Engineer: How does a small binder grip a surface where greasy side chains lie among histidines and charged groups? Covering the first is favorable, but burying the others costs them their water.

The target is a DinB-like domain-containing protein from Bacteroidota: MDSTDRQSLFAQAFDTFKAFDNLTVSSSGAEQQAFPTTIWQILQHLLVWQTHQLAQLQGIAAAEGFDETRSWDMARVPSSEAALQAAVTQFQQQLVELQTWASGAKGDAQQVLTQGVILQDVALHLSFHLGEVVLMRRLQGSYPLPTHMREFLQA

The starting minibinder has 69 residues: SEEVEKRKKSVLEMLDWAAENTKSLDLKYGFKQNREYFVKYSDNPIVLDFYEMIMKKAVKIIILSKLSQ

The two are predicted to dock like this:
């Protein structure tokens, strides 16, 4: 897969639609219609997974110790506004790194194939959980309905 | 209405298919949990519209992943 094909495949895979913009401790920790997790837990879950996936992309052996079954072992609410903002900033930094990997292959043919598989897993996992966040926020009234999305995304 | 029920059936089929066709235990569990949520709440048009959108995206990603290997 050349870089044009990879860019085309992942062109919208890492769009977050501002899903984590303007969160507060209250909105990120709010219970939502028997949803099993809070937005904060989803953010932390994504951080845990994407730390692992970035290590896999870099070929780091420590990534092989990742335990999927414990990737939800976290508090339901952030401890502070500063902790929340730090987590959002970390997520944004991970996204920049993932987008860089998605825009260009590195290494030999086997490494390029492995990178593609990892990036596809990231794209699916991220898109699904971002979807949950958007749904939860729309139910809270803290995210625009579809008719207002163009203006929201362009702001 | 009959069109709404067809849309719900399509979403359920996509959720079932995605759970069968992802290798990740975390995502299989996530699709199964979201199937249960969808069954309970799909009469809300926000929920129905949302799951249609996200599951079409998820199915597309899984299919493209298989084709690129």
């Amino acid at each position: 897969m050349d870089s044009t094909d990879r860019q085309s495949l992942f062109a919208q895979a890492f769009d977050t639609f501002k899903a984590f913009d303007n969160l507060t401790v209250s909105s990120s920790g709010a219970e939502q219609q028997a949803f099993p997790t809070t937005i904060w837990q989803i953010l932390q879950h994504l951080l845990v997974w994407q730390t692992h996936q970035l290590a896999q992309l870099q070929g780091i052996a420590a990534a092989e110790g990742f335990d999927e079954t414990r990737s939800w072992d976290m508090a339901r609410v952030p401890s502070s506004e500063a902790a929340l903002q730090a987590a959002v900033t970390q997520f944004q930094q991970q996204l920049v790194e993932l987008q860089t990997w998605a825009s260009g292959a590195k290494g030999d043919a086997q490494q390029v194939l492995t990178q593609g598989v990892i990036l596809q897993d990231v794209a699916l996992h991220l898109s699904f959980h971002l979807g949950e966040v958007v749904l939860m926020r729309r139910l809270q009234g803290s995210y625009p309905l579809p008719t207002h999305m163009r203006e929201f995304l362009q702001a | 209405s009959e069109e709404v029920e067809k849309r719900k059936k399509s979403v359920l089929e996509m959720l079932d298919w995605a759970a069968e066709n992802t290798k990740s235990l975390d995502l299989k569990y996530g699709f199964k949990q979201n199937r249960e949520y969808f069954v309970k709440y799909s009469d809300n048009p926000i929920v129905l519209d949302f799951y249609e959108m996200i599951m079409k995206k998820a199915v597309k990603i899984i299919i493209l992943s298989k084709l690129s290997q």

Analyst: It has to match shape and polarity together. Every structure and outcome here is computed by a prediction model, with no binding measured. Each mutant is made from the best design so far, the incumbent, and compared with it.

Engineer: Take D26→A with F31→N, in the binder's second helix. D26 hydrogen-bonds to target H45, W72 and H125, has a backbone hydrogen bond with E68 and rests on W49. F31 lies against target F128.

Analyst: The pair is expected to reduce affinity sharply, and no reliable bound arrangement emerges. Alanine cannot make the side-chain hydrogen bonds, and asparagine gives up an aromatic surface. Either loss could be responsible.

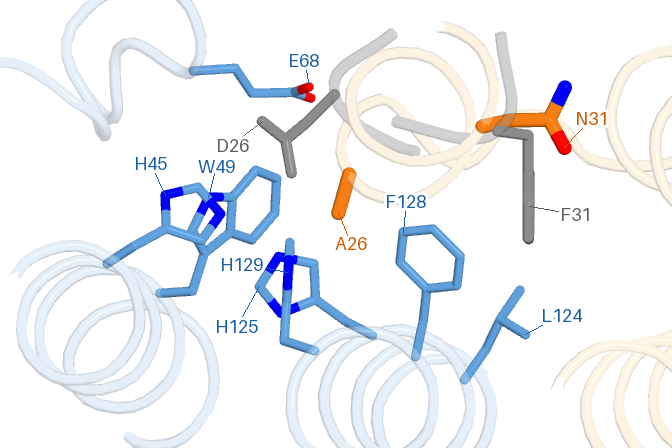
D26→A and F31→N are overlaid on the earlier pose near target H45, H125 and F128, with old side chains gray, new ones orange and target residues blue. These views use one predicted model apiece and draw its polar contacts as dashes; some don't hold up in repeat predictions, and the text doesn't count them.

Engineer: What about Y41→L and L64→Q? Y41, in the second helix, grazes target Q33 and A34, while L64, in the third, meets target L9.

Analyst: Affinity is expected to fall. The binder's placement is uncertain, but a polar glutamine may be a poor partner for the target's leucine, and losing the tyrosine may also matter.

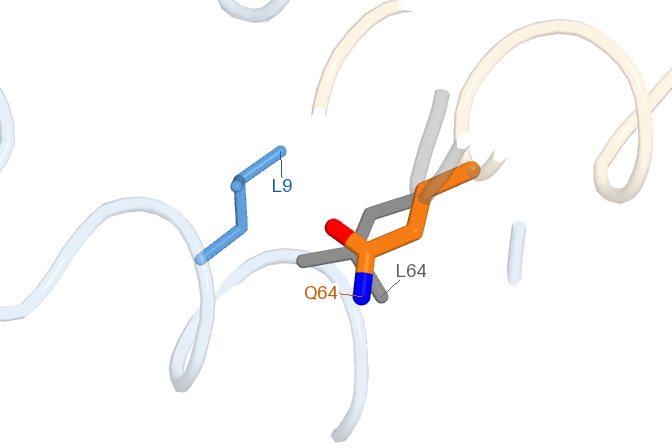
L64→Q is shown beside target L9.

Engineer: And F31→E with I61→T? F31 touches target F128, and I61, in the third helix, covers target A123 and L124.

Analyst: These are expected to reduce affinity, and they leave no trustworthy pose. Both put polar groups where the target offers hydrocarbon, which plausibly makes burial less rewarding.

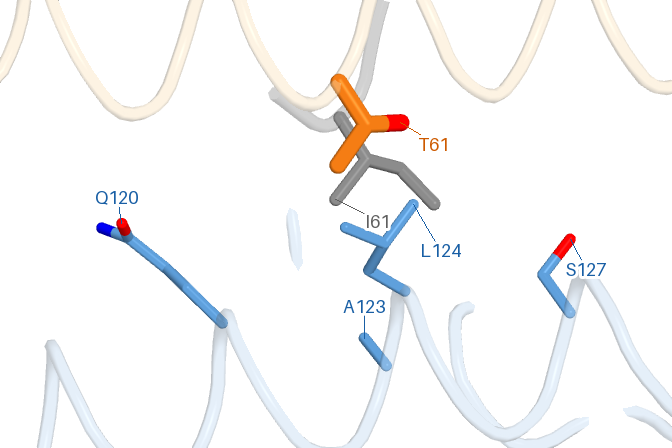
I61→T appears with target A123, L124 and S127.

Engineer: Suppose Y41→L comes with V47→I and S65→Y in the third helix. Y41 skims target Q33 and A34, V47 skims target L135, and S65 hydrogen-bonds to target Q120.

Analyst: Lower affinity is expected, with no dependable picture of the complex. Tyrosine may be too large to keep the serine's bond, though Y41→L also appears in an earlier weaker mutant and could share the blame.

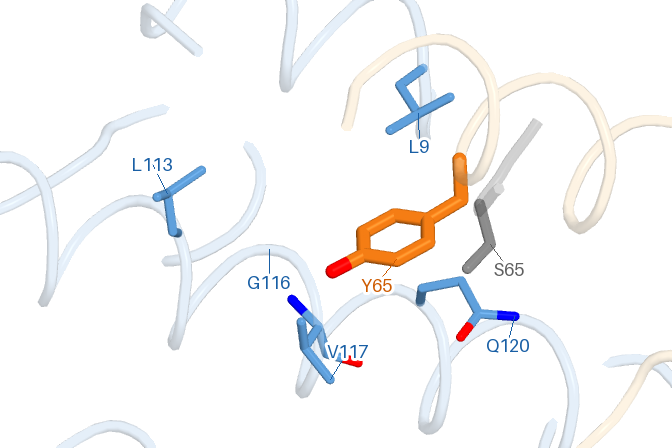
S65→Y is drawn near target V117 and Q120.

Engineer: How do D26→V, Q33→I and S65→H fare? D26 bonds to target H45, W72 and H125, the binder's Q33 rests on target P36, and S65 bonds to target Q120.

Analyst: They are expected to reduce affinity greatly, and the binder cannot be placed with confidence. Valine, like alanine, offers those target rings no hydrogen-bonding side chain, so the lost aspartate is my main suspect, although it is not changed alone.

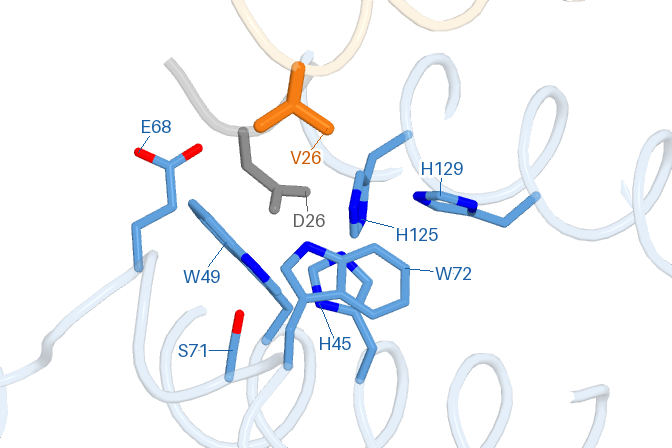
D26→V is shown among target H45, W49, W72 and H125.

Engineer: Consider I61→L with S65→Q. I61 sits on target A123 and L124, and S65 bonds to target Q120.

Analyst: This mutant is expected to enhance affinity greatly and becomes the incumbent. L61 keeps target L124, while Q65 lies along target Q120 and hydrogen-bonds to D121. Binder K57 loses its hold on target S127. Glutamine's longer reach may supply a better polar partner, and leucine's different branching may fit more easily, but their shares cannot be separated.

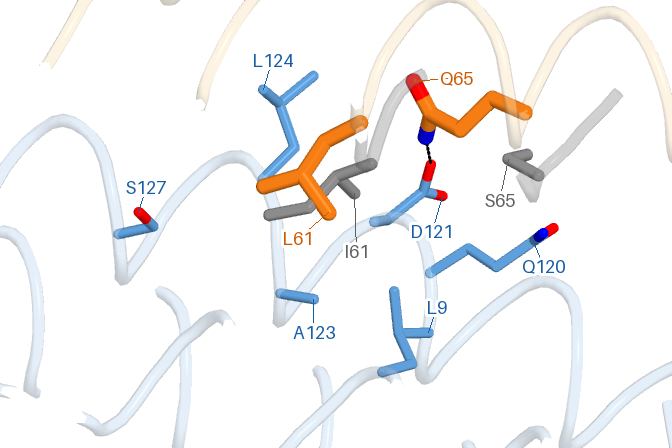
I61→L and S65→Q appear with target Q120, D121 and L124.

Engineer: What happens with Y51→V and A58→F, both in the third helix? Y51 leans on target L135, and A58 hardly reaches target L124.

Analyst: A large drop in affinity is expected. F58 meets target S127 and F128, but V51 has no lasting contact. Binder D26 also loses its bonds to target H45 and W72, and binder N34 its bond to target E132. The added bulk may lever the second helix away from its polar partners.

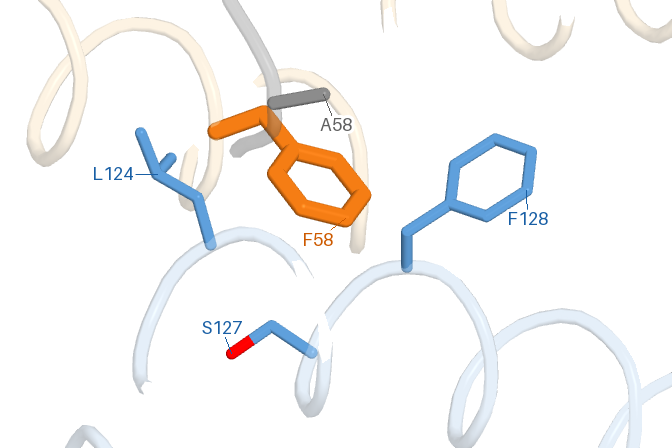
A58→F is drawn with target L124, S127 and F128.

Engineer: Take L27→Q, N34→R and Y41→K along the second helix. L27 nestles against target L124, H125 and F128, N34 touches target F128 and bonds to E132, and Y41 now rests on target Q33.

Analyst: Together they are expected to reduce affinity severely. R34 forms a salt bridge with target E132, yet Q27 retains only target L124, and K41 scarcely meets target Q33. The new charge pair apparently cannot repay the lost packing.

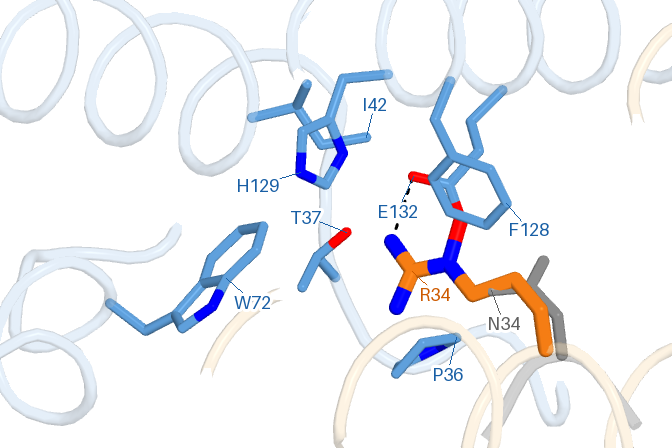
N34→R is shown near target F128, H129 and E132.

Engineer: And L25→V, F31→Y and Y37→W in that helix? L25 brushes target E68, F31 touches target F128, and Y37 lies on target Q33 and F35, hydrogen-bonding to the former.

Analyst: The set is expected to enhance affinity, and all three are carried forward. W37 bonds to the backbone of target Q33 and spans F35, L135 and L139, while V25 and Y31 keep their predecessors' contacts. The larger ring covering more hydrophobic surface is the likeliest reason, though it is not isolated here.

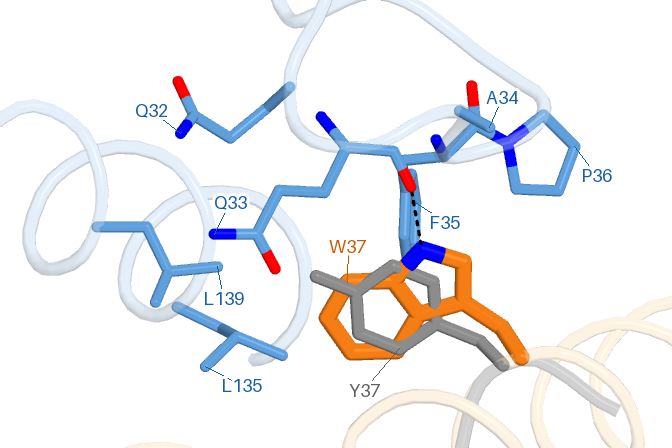
Y37→W appears among target Q33, F35, L135 and L139.

Engineer: What of D26→L, L27→F and Q69→L? D26 bonds to target H45, W72 and H125, L27 fits against target L124, H125 and F128, and the binder's terminal Q69 grazes target V117 and Q120.

Analyst: Expected affinity falls steeply, and no credible pose remains. Leucine cannot reproduce the aspartate's hydrogen bonds, consistent with the alanine and valine mutants, and phenylalanine may crowd the neighboring position.

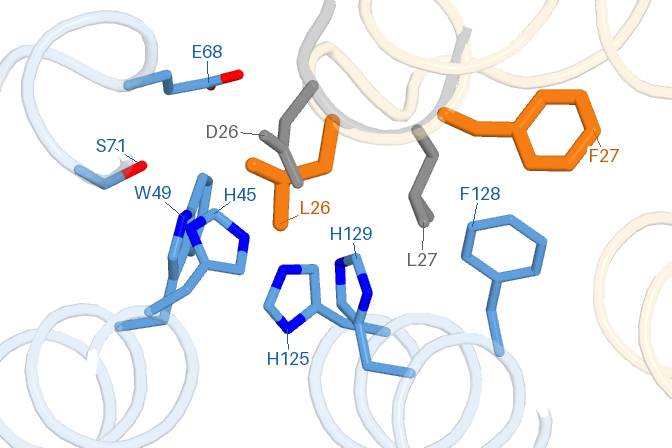
D26→L and L27→F are overlaid on the earlier pose beside target H45, H125 and F128.

Engineer: How about I62→W with Q69→F? I62, in the third helix, touches target L124, and Q69 only skirts target V117 and Q120.

Analyst: This is expected to reduce affinity substantially. W62 still meets target L124, F69 finds no stable partner, and binder S68 loses its hydrogen bond to target Q120. Large rings may disturb the end of the helix, but the contacts hardly explain so large an effect.

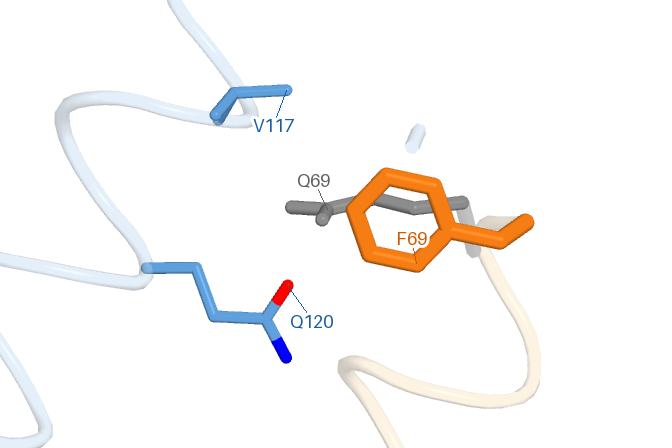
Q69→F is drawn with target V117 and Q120.

Engineer: Suppose W37→M accompanies Q69→L. W37 bonds to the backbone of target Q33 and covers F35, L135 and L139, while Q69 brushes target V117 and Q120.

Analyst: Much weaker binding is expected. M37 reaches only target A34 and F35, binder Y41 loses its backbone bond and packing with target Q33, and L69 makes no persistent contact. Methionine probably lacks the breadth to bridge the target's loop and helix, and it has no hydrogen-bond donor in its side chain.

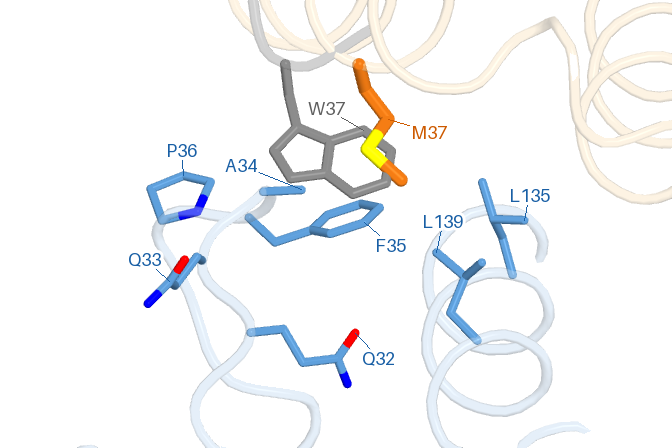
W37→M is shown with target A34, F35, L135 and L139.

Engineer: Consider N34→D and F50→Q. N34 touches target F128 and bonds to E132, and F50, in the third helix, covers target G131, V134 and L135.

Analyst: The pair is expected to enhance affinity and joins the incumbent. Q50 still lies against target V134 and L135 while hydrogen-bonding to R138 and the backbone of G131. D34 touches target F35 and F128 but sits near the like charge of E132. Elsewhere, binder K57 gains a salt bridge to target D15, and binder I54 reaches target F128. These gains may outweigh the repulsion, so the aspartate itself need not be helping.

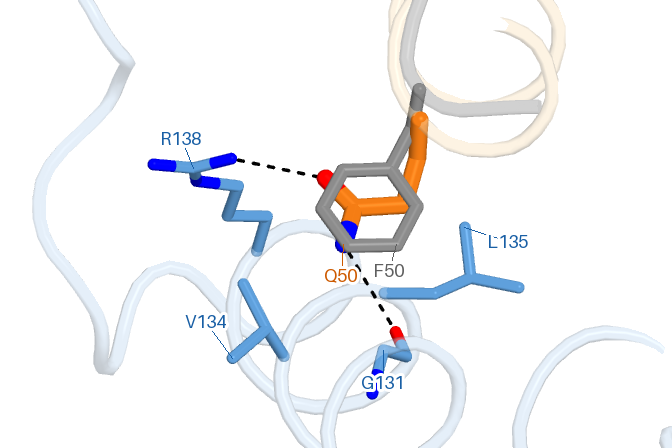
F50→Q appears with target G131, V134, L135 and R138.

Engineer: What follows from V25→G, Y31→F and Y41→N? V25 grazes target E68, Y31 rests on target F128, and Y41 lies against target Q33 and bonds to its backbone.

Analyst: Affinity is expected to stay about the same, so the incumbent stands. G25 and F31 keep similar contacts, N41 nearly lets go of target Q33, and binder V47 picks up target L139. The bond from Y41 seems dispensable or compensated.

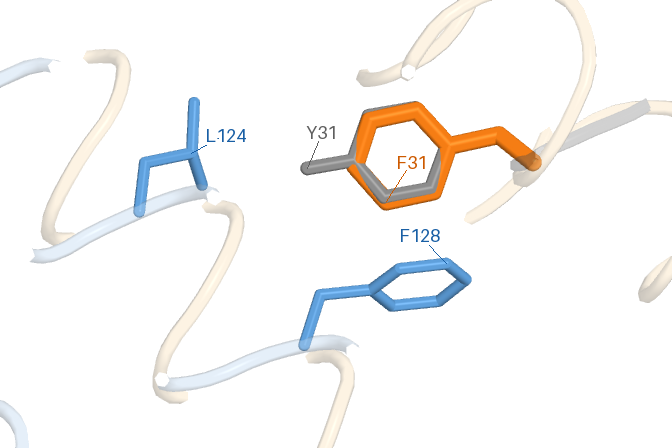
Y31→F is drawn beside target L124 and F128.

Engineer: And K60→R with L64→F, in the third helix? K60 hydrogen-bonds to target Q12, and L64 now only skims target Q12 and Q120.

Analyst: No appreciable change in affinity is expected, and neither is kept. F64 reaches target M1, L9 and Q120, while R60 has no consistent partner. Gain and loss may cancel, or both positions may matter little.

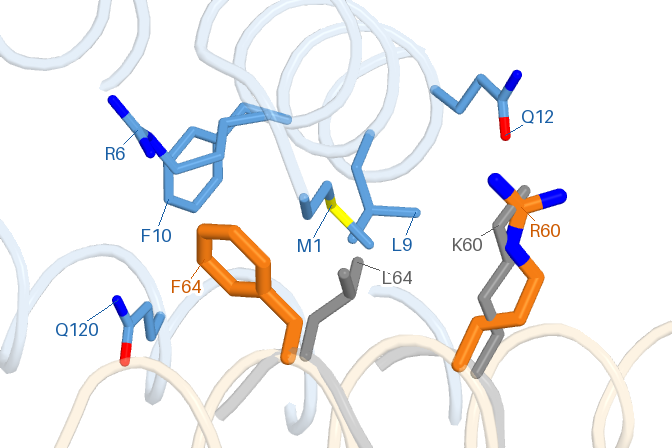
L64→F and K60→R are shown near target M1, L9, Q12 and Q120.

Engineer: What if Y31→F and Y41→N come with V25 left alone? Again, Y31 touches target F128 and Y41 bonds to the backbone of target Q33.

Analyst: Expected affinity is essentially level, leaving the incumbent in place. F31 holds target F128, N41 hardly meets target Q33, and binder D26 regains its backbone hydrogen bond with target E68. This suggests that valine versus glycine at binder position 25 matters little, and that the ring at 31 can do without its hydroxyl.

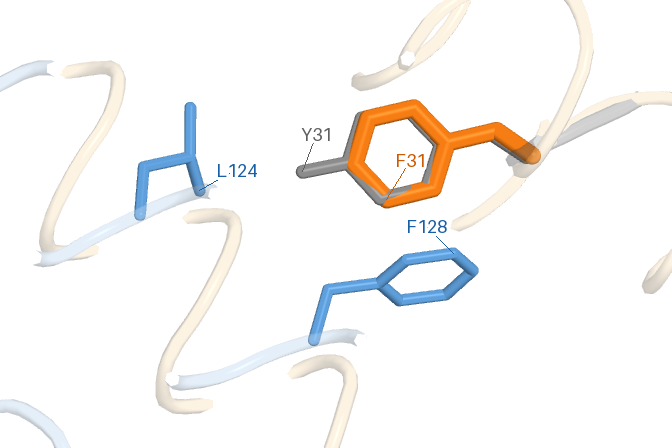
Y31→F appears next to target L124 and F128.

Engineer: Take W37→F, Y51→M and K60→A. W37 bonds to the backbone of target Q33 and covers F35, P36, L135 and L139. Y51 touches target L135, and K60 bonds to target Q12.

Analyst: They are expected to leave affinity roughly unchanged and are not adopted. F37 keeps only target F35, M51 grazes target L135, and A60 loses steady contact. Binder Q50 trades target G131 and V134 for packing against R138, and binder V47 meets target L139. The contacts do not readily explain this tolerance. Perhaps an aromatic ring at 37 suffices where methionine does not, although those mutants differ elsewhere.

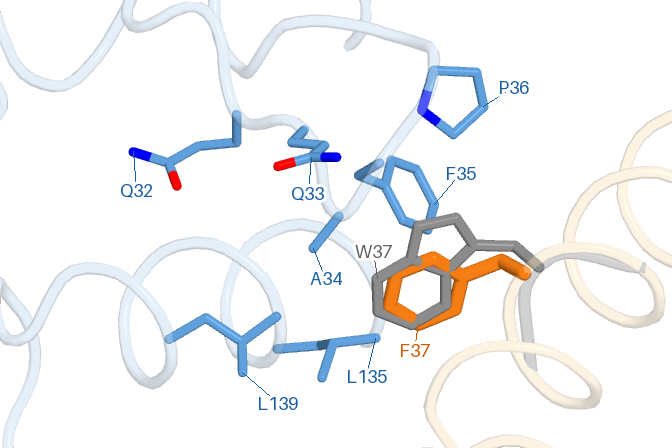
W37→F is drawn among target F35, P36, L135 and L139.

Engineer: How do K57→R and A58→L fare? K57, in the third helix, rests on target A13 and pairs with D15, while A58 just reaches target L124.

Analyst: Little change in affinity is expected, so the incumbent remains. R57 touches target A13 and F14 without the salt bridge. L58 meets target L124 and F128, but binder I62 and I54 respectively lose those contacts, so the packing seems merely redistributed.

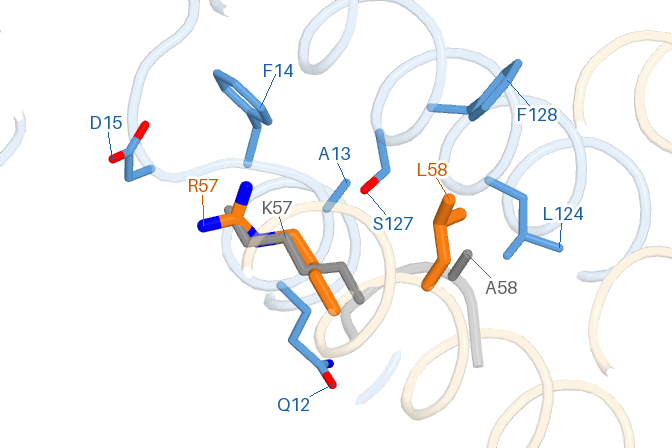
K57→R and A58→L are shown with target A13, D15, L124 and F128.

Engineer: Which design comes out best overall?

Analyst: The one carrying L25→V, F31→Y, N34→D, Y37→W, F50→Q, I61→L and S65→Q. Its interface is confidently modelled, and its expected affinity is far above that of the start.

Its sequence is: SEEVEKRKKSVLEMLDWAAENTKSVDLKYGYKQDREWFVKYSDNPIVLDQYEMIMKKAVKLIILQKLSQ

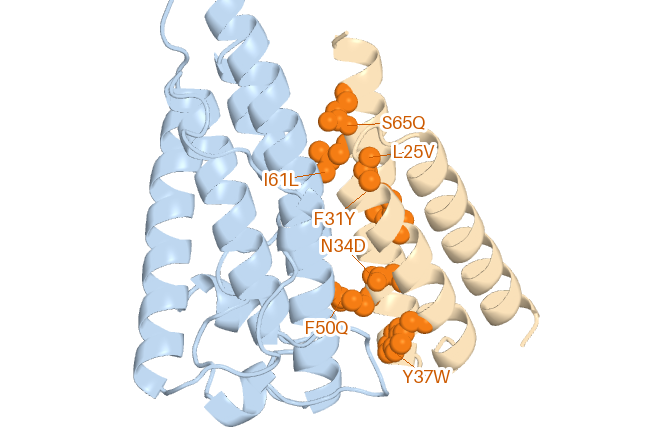
The whole final complex shows the target in pale blue and the binder in pale orange, with side chains that differ from the start as orange spheres.

Engineer: So what does this target want from a binder?

Analyst: The predictions favor an aspartate at binder position 26, bonding to target H45, W72 and H125. Beside it, they favor hydrophobic cover for target L124 and F128, supplied by binder L27, an aromatic ring at 31, and aliphatic side chains at 54, 61 and 62. Binder position 37 suits an aromatic residue against target F35, with tryptophan also reaching L135 and L139. Glutamines at binder positions 50 and 65 combine packing with hydrogen bonds, to target R138 and D121 respectively. Binder positions 25 and 60 appear permissive.

Since replacements come in groups, the cautions are inferences. The predictions disfavor nonpolar residues at binder position 26, polar nonaromatic ones at 27, 31 or 61, methionine at 37, and bulky rings at 58 or 62. They give little reward for a new contact that comes at the expense of the aspartate's bonds or the hydrophobic packing beside it.